# Nanobody design against a helix-turn-helix transcriptional regulator

The site on this helix-turn-helix transcriptional regulator poses a problem of mixed chemistry. Leucines and alanines lie beside charged side chains and exposed backbone, so a binder has to cover nonpolar surface while accommodating polar groups that would otherwise bond to water. The binder here is a nanobody of 114 residues.

Target sequence: MLANKQALFDIRIQKRLTQKDLALASGLSERTINTYESDIDNLRNARYKNVEKVANALGVSVDEIFLSTVSEKPKQTA

Starting nanobody: QVQLVESGGGLVQAEGSLRLSCLVSGDVDRLVVMGWYRQAPGKQREFVARIYVSDNTEYADSVRGRFTISKDNSKKTLYLQMGSLQPEDTAVYYCRLNYPGIYWGQGTQVTVSS

This is the structural model for those sequences.
Amino acid sequence: MLANKQALFDIRIQKRLTQKDLALASGLSERTINTYESDIDNLRNARYKNVEKVANALGVSVDEIFLSTVSEKPKQTA
Amino acid sequence: QVQLVESGGGLVQAEGSLRLSCLVSGDVDRLVVMGWYRQAPGKQREFVARIYVSDNTEYADSVRGRFTISKDNSKKTLYLQMGSLQPEDTAVYYCRLNYPGIYWGQGTQVTVSS
Repeated sequence: MLANKQALFDIRIQKRLTQKDLALASGLSERTINTYESDIDNLRNARYKNVEKVANALGVSVDEIFLSTVSEKPKQTA
Repeated sequence: QVQLVESGGGLVQAEGSLRLSCLVSGDVDRLVVMGWYRQAPGKQREFVARIYVSDNTEYADSVRGRFTISKDNSKKTLYLQMGSLQPEDTAVYYCRLNYPGIYWGQGTQVTVSS
């Protein structure tokens, strides 16, 4: 089911970053970012250290990336 | 090699203002995510402000409306304009860059006297 990509995608779009920008800031490949955004199960199966890098680059907690709906005012943690 | 060097800290009275600078040196051509963090004695380092390559900005609630983050891409410099300073803002302020990896500056002391 493809409904699971929304939280990471929504957070990135809110910050007006391209997938390439997020890849650079997190130290991951653009393909990896696209894979994480396409299906939440790819993100759930990812190594924790990689998810942490993405969360840090976006200034959110790891838990916030897995939310189905991102609040308009996410906490700034990392 | 990438280095971040903060400057502009100092001693200021309450309600005063300071402007911090962070010069990014080395082989960096795109300042994708940059921010300011601070650490008071005996406390954990906390987020202050962040700016993205898109120029979107984010602020901790405790500083919103008083601090302004900005950058100058041509000078590879990040700024934090701090106004209406209070003793609770006393901390070492650190510049951070996300650019394949996380880079930190060494910090600059800001001390706000009552």

All structures, and all judgments of a swap's effect on binding, are computed rather than measured. Residues are numbered sequentially along each chain, without an antibody numbering scheme.

In the starting model, the binder's first recognition loop, CDR1, meets target Asp21, Leu24 and Ala25. CDR2 lies mainly against target Gln14 to Leu17, Leu58 and Gly59, while CDR3 touches target Leu24 and Ala25. The framework reaches the target's C-terminal tail. Each round makes one swap in the incumbent, the best design so far.

Round 1. If binder Tyr99 is changed to Arg, binding is predicted to weaken. The CDR3 tyrosine rests against target Leu24, whereas arginine only grazes target Ala25. Binder Pro100 also shifts from target Leu24 to Gly27, and binder Asn98 gains a hydrogen bond to the backbone of target Asn56. Uncovering the leucine probably costs more than these contacts return, and the starting design remains the incumbent.

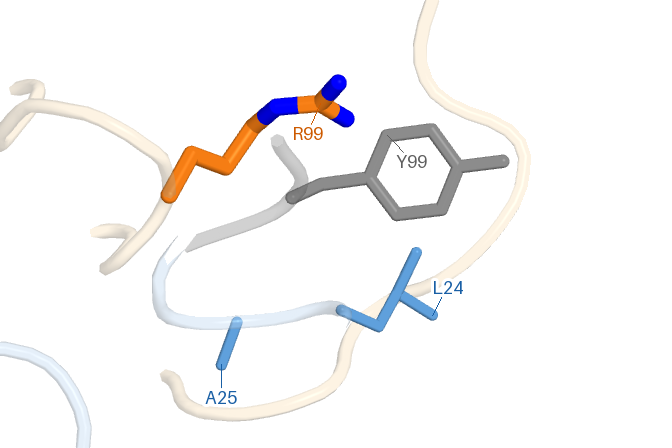
Binder Tyr99 to Arg, with the old side chain in gray, the new one in orange, and target Leu24 and Ala25 in blue. The close-ups each come from a single predicted structure, whose polar contacts are dashed; only those that persist from model to model count as bonds in the text.

Round 2. For this binder, Arg50 to Leu is predicted to hinder binding severely. In CDR2, arginine lies against target Gly59 and hydrogen-bonds to target Gln76 and the backbone of Ala78. The variant has no reliable bound pose, perhaps because leucine lacks both the reach and the hydrogen-bond donors of arginine.

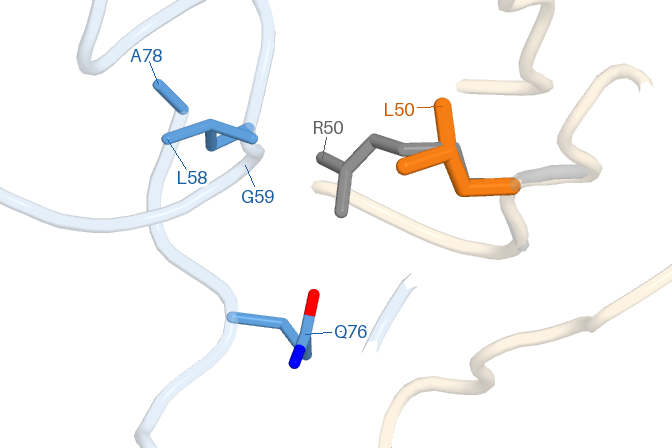
Binder Arg50 to Leu, overlaid on the earlier pose, with target Leu58, Gly59, Gln76 and Ala78.

Round 3. With binder Arg30 changed to Asn, the modelled complex appears far less stable than the incumbent. This CDR1 arginine forms a salt bridge with target Asp21 and leans on target Leu24. Asparagine is shorter and uncharged, so both contacts may suffer, but the variant cannot be placed well enough to tell.

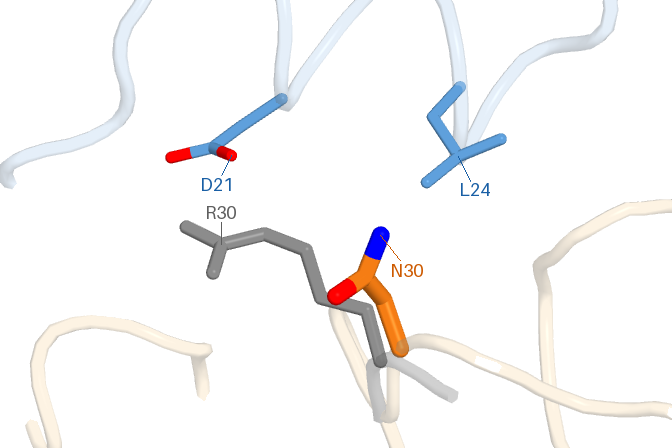
Binder Arg30 to Asn, overlaid on the earlier pose, with target Asp21 and Leu24.

Round 4. When Arg50 to Ser is introduced into the incumbent, predicted binding is weakened. Serine keeps no persistent contact with the target, giving up those with Gly59, Gln76 and Ala78. Together with the leucine result, this suggests that the position benefits from arginine's length, its charge or both.

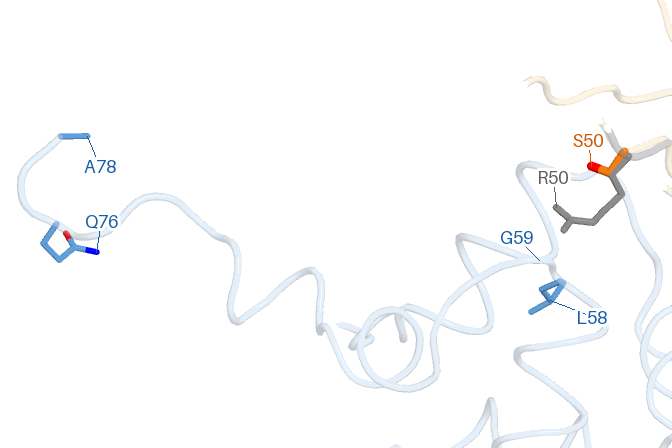
Binder Arg50 to Ser, with target Leu58, Gly59, Gln76 and Ala78.

Round 5. If binder Gly101 is changed to Tyr, binding is expected to weaken sharply. This CDR3 glycine has no lasting target contact and the variant's pose is uncertain, so contacts do not explain the loss. Glycine may permit a loop shape that a bulky residue cannot adopt.

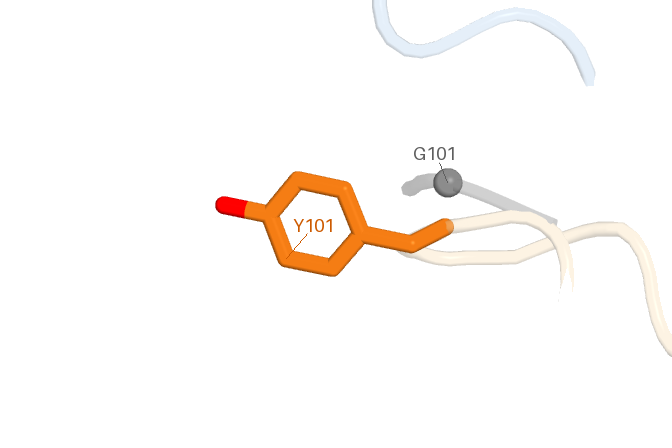
Binder Gly101 to Tyr, with no target residue near enough to draw.

Round 6. For this binder, Val32 to Asp greatly hinders predicted binding. The CDR1 valine nestles against target Asp21, Leu24 and Ala25. No dependable pose emerges for the variant, but a carboxylate here would probably be partly buried against nonpolar side chains and repelled by the target's aspartate.

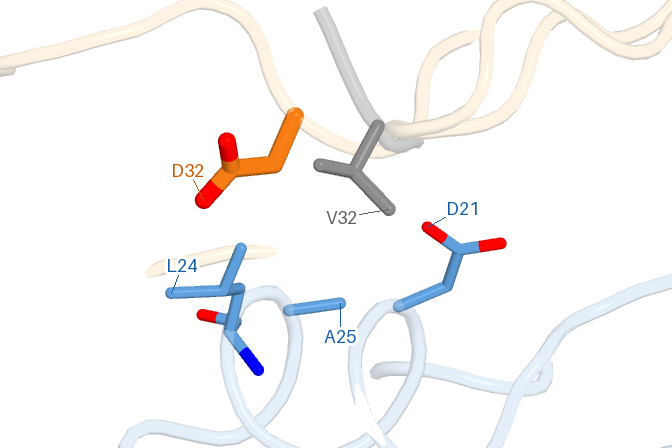
Binder Val32 to Asp, with target Asp21, Leu24 and Ala25.

Round 7. Carrying the binder swap Tyr52 to Arg, the computed complex appears much less stable than the incumbent. The CDR2 tyrosine lies against target Lys15 and Leu17 and hydrogen-bonds to Lys15 and the backbone of target Leu58. Arginine leaves the pose unresolved, plausibly because it removes the ring and brings positive charge near the lysine.

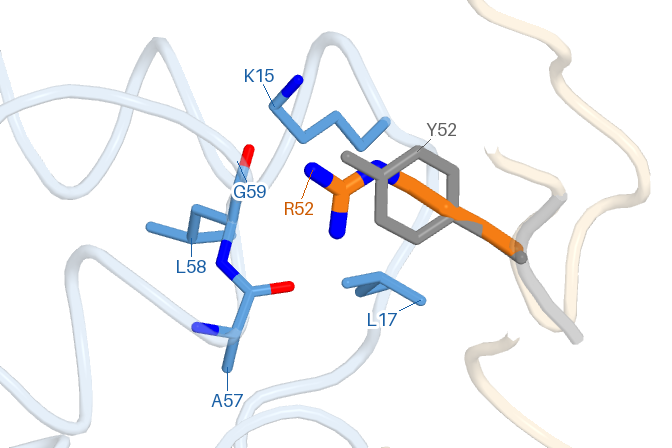
Binder Tyr52 to Arg, overlaid on the earlier pose, with target Lys15, Leu17 and Leu58.

Round 8. When Asn98 to Glu is introduced into the incumbent, predicted binding is greatly weakened. The CDR3 asparagine sits against target Ala25. The variant cannot be positioned reliably, and one possible reason is that a longer, charged side chain fits poorly against this small nonpolar residue.

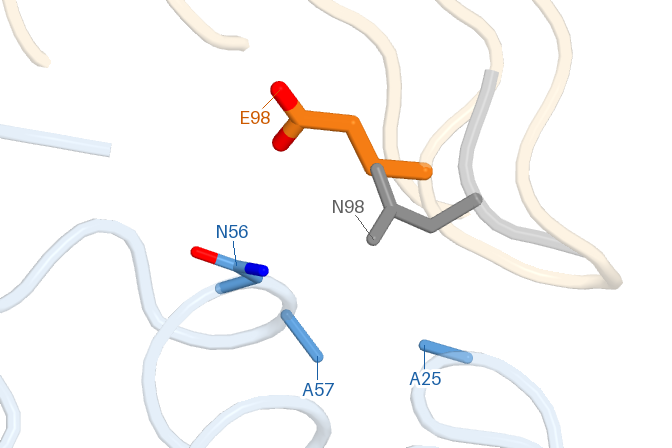
Binder Asn98 to Glu, overlaid on the earlier pose, with target Ala25, Asn56 and Ala57.

Round 9. If binder Arg96 is changed to Lys, binding is predicted to improve. The CDR3 arginine only brushes target Asn56 and Ala78. Lysine hydrogen-bonds to target Asn56, and binder Asn98 gains a hydrogen bond to the same residue. The compact amine may fit better than the broad guanidinium group while preserving the charge. This variant becomes the incumbent.

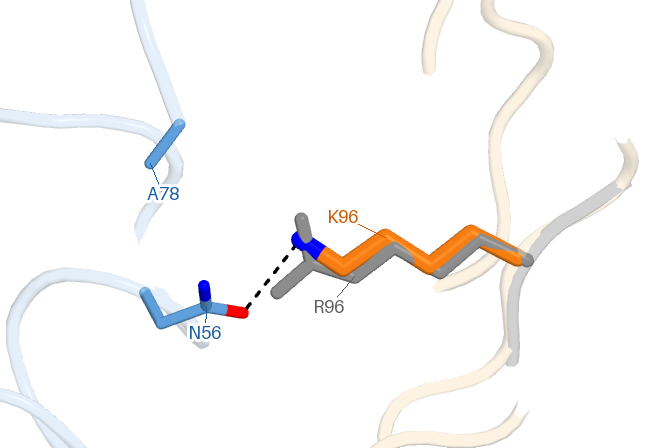
Binder Arg96 to Lys, with target Asn56 and Ala78.

Round 10. For this binder, changing its own Asn56 to Ile helps predicted binding. The CDR2 asparagine hydrogen-bonds to the backbone of target Gln14 and touches target Arg16, whereas isoleucine lies against both Lys15 and Arg16. Binder Phe47 and Arg50 also lose their contacts with target Gln76. Nonpolar packing along the carbon stems of the two basic residues seems to outweigh these losses. Ile56 is carried forward with Lys96.

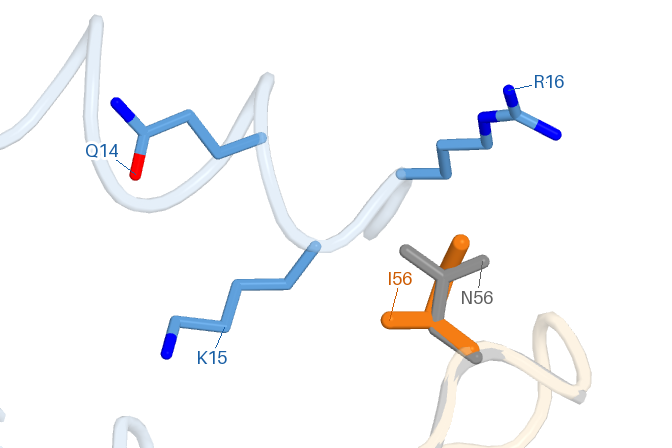
Binder Asn56 to Ile, with target Gln14, Lys15 and Arg16.

Round 11. With binder Tyr52 changed to Asn, the modelled complex appears far less stable than the incumbent. No trustworthy pose is found. Asparagine can form hydrogen bonds, but is probably too short to link target Lys15 with the Leu58 backbone while covering Leu17.

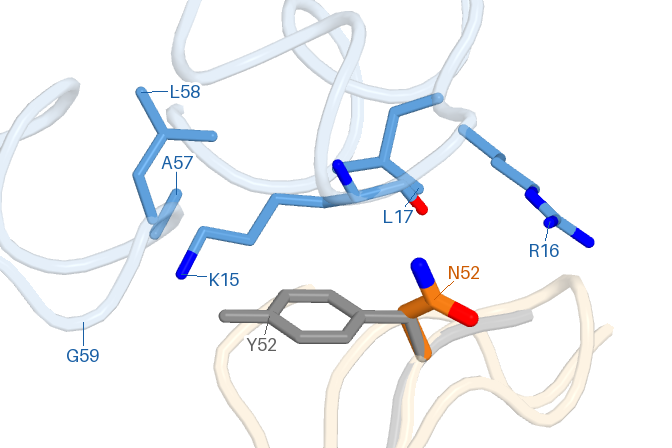
Binder Tyr52 to Asn, overlaid on the earlier pose, with target Lys15, Arg16, Leu17 and Leu58.

Round 12. When Tyr52 to Gln is introduced into the incumbent, computed binding is severely weakened. The longer amide also leaves the pose in doubt. Added reach alone apparently cannot replace a flat, rigid ring against target Lys15 and Leu17.

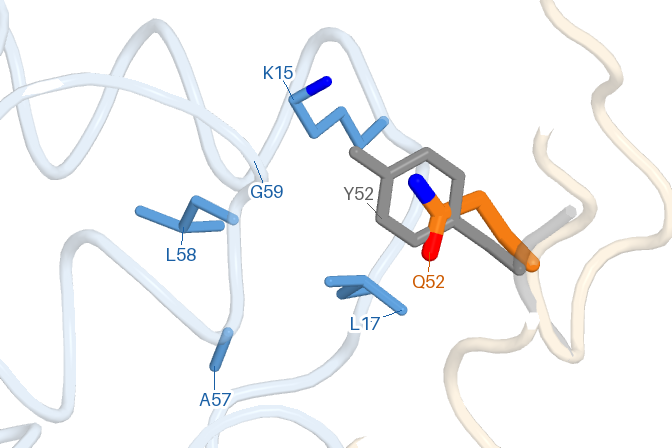
Binder Tyr52 to Gln, with target Lys15, Leu17 and Leu58.

Round 13. If binder Tyr52 is changed to Ile, binding is expected to weaken greatly. Isoleucine offers nonpolar bulk, but its side chain cannot hydrogen-bond to target Lys15 or the Leu58 backbone. The variant has no well-defined pose, and hydrophobicity alone seems insufficient here.

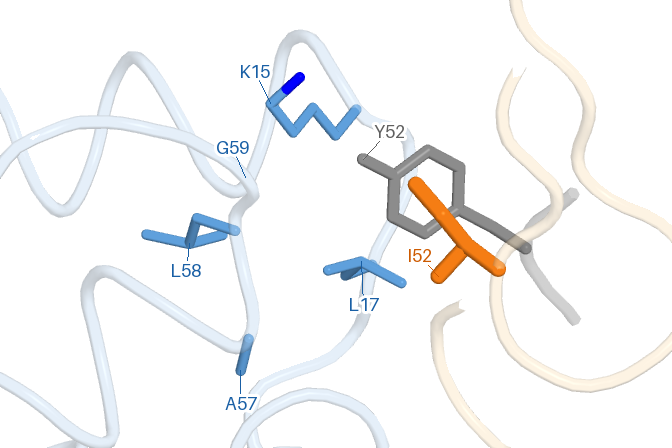
Binder Tyr52 to Ile, with target Lys15, Leu17 and Leu58.

Round 14. For this binder, Asn98 to Leu is predicted to hinder binding. Leucine keeps the contact with target Ala25 and adds Ala57, but gives up the hydrogen bond to target Asn56. Binder Ile102 also loses touch with target Asn56, and binder Arg50 with target Gly59. Alongside the glutamate result, this suggests a preference for a compact, neutral, polar side chain, and Asn98 stays.

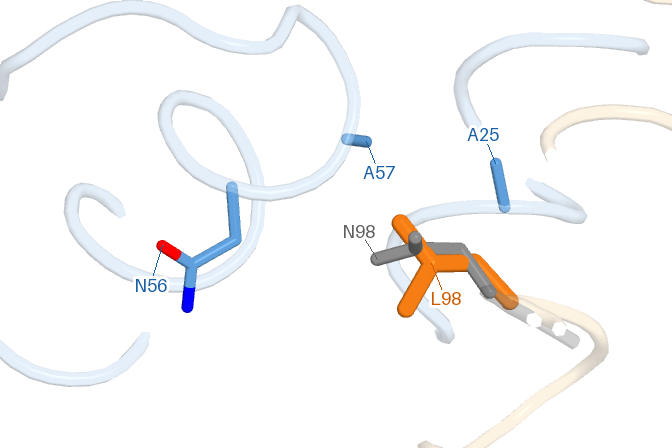
Binder Asn98 to Leu, with target Ala25, Asn56 and Ala57.

Round 15. Carrying the binder swap Tyr52 to Thr, the predicted complex appears much less stable than the incumbent. Its geometry is uncertain. Threonine retains a hydroxyl, but probably holds it too near the binder's main chain to reach target Lys15 and Leu58 as tyrosine does.

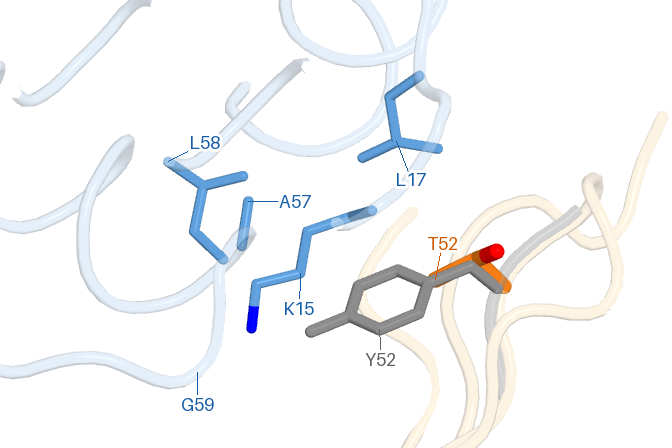
Binder Tyr52 to Thr, overlaid on the earlier pose, with target Lys15, Leu17 and Leu58.

Round 16. When Pro100 to Gln is introduced into the incumbent, predicted binding is improved. This CDR3 position still rests on target Leu24 and now forms a main-chain hydrogen bond with that residue's backbone. Binder Val53 also regains contact with target Asp21. Proline lacks a backbone NH and restricts loop shape, so its removal may matter more than the glutamine side chain does. The swap joins the incumbent.

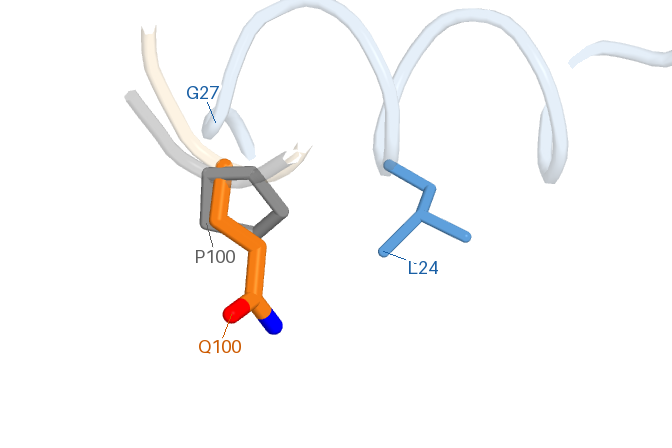
Binder Pro100 to Gln, with target Leu24 and Gly27.

Round 17. If binder Val33 is changed to Leu, binding is predicted to weaken. The CDR1 valine only skims target Ala25 and Ala57, while leucine settles against Ala57. The contacts do not explain the loss, although the larger residue might disturb nearby loop packing. Val33 is retained.

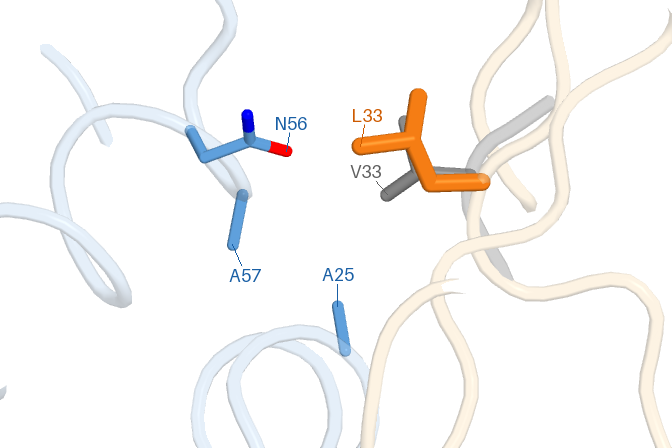
Binder Val33 to Leu, with target Ala25, Asn56 and Ala57.

Round 18. For this binder, Arg30 to His is predicted to be roughly binding-neutral. Histidine loses the salt bridge to target Asp21 and makes only glancing contact with target Leu24. Loss of that bridge is therefore unlikely to explain the asparagine result by itself, though the swaps adopted since then may make this position more tolerant. The incumbent keeps Arg30.

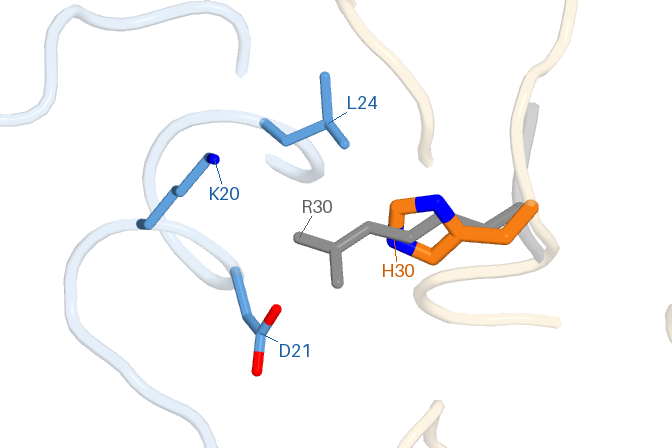
Binder Arg30 to His, with target Lys20, Asp21 and Leu24.

The best design overall carries Asn56 to Ile, Arg96 to Lys and Pro100 to Gln. Its predicted binding is far better than that of the starting nanobody, and its interface is modelled with confidence.

Final nanobody: QVQLVESGGGLVQAEGSLRLSCLVSGDVDRLVVMGWYRQAPGKQREFVARIYVSDITEYADSVRGRFTISKDNSKKTLYLQMGSLQPEDTAVYYCKLNYQGIYWGQGTQVTVSS

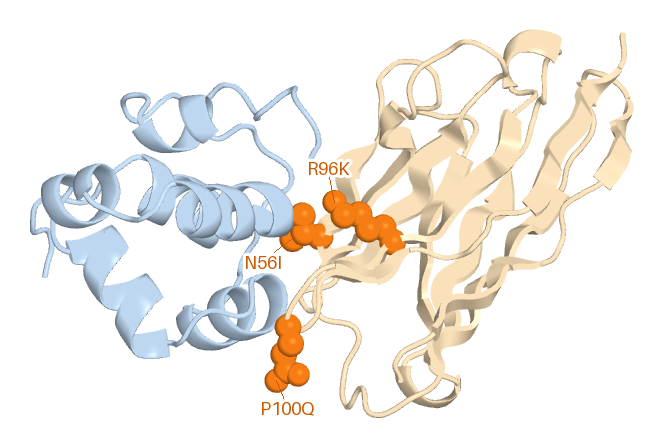
The whole final complex, with the target in pale blue, the binder in pale orange and the side chains that differ from the start as orange spheres.

Against this target, the predictions favor nonpolar packing combined with well-placed hydrogen bonds. In CDR2, binder Tyr52 supplies both, joining target Lys15, Leu17 and the Leu58 backbone, and every replacement tried fares far worse. Binder position 56 does better with nonpolar isoleucine against target Lys15 and Arg16, and position 50 prefers a long, basic arginine near target Gly59. Binder Ser54 and Glu58 add polar contacts to target Lys15, but their importance is untested.

Around target Leu24 and Ala25, the predictions favor nonpolar cover from binder Val32 and Tyr99, with a residue at position 100 whose backbone can hydrogen-bond to the target's. Target Asn56 is best served by the amine of binder Lys96 and the small amide of binder Asn98. Binder position 30 accepts arginine or, in the final design, histidine.

The swaps to avoid, on these predictions, are those that put acidic residues at binder positions 32 or 98, remove the tyrosine at 52 or 99, shorten Arg50, or place asparagine at 30. Extra bulk at binder Val33 or Gly101 is also disfavored, as is trading the hydrogen bond of binder Asn98 for more nonpolar contact.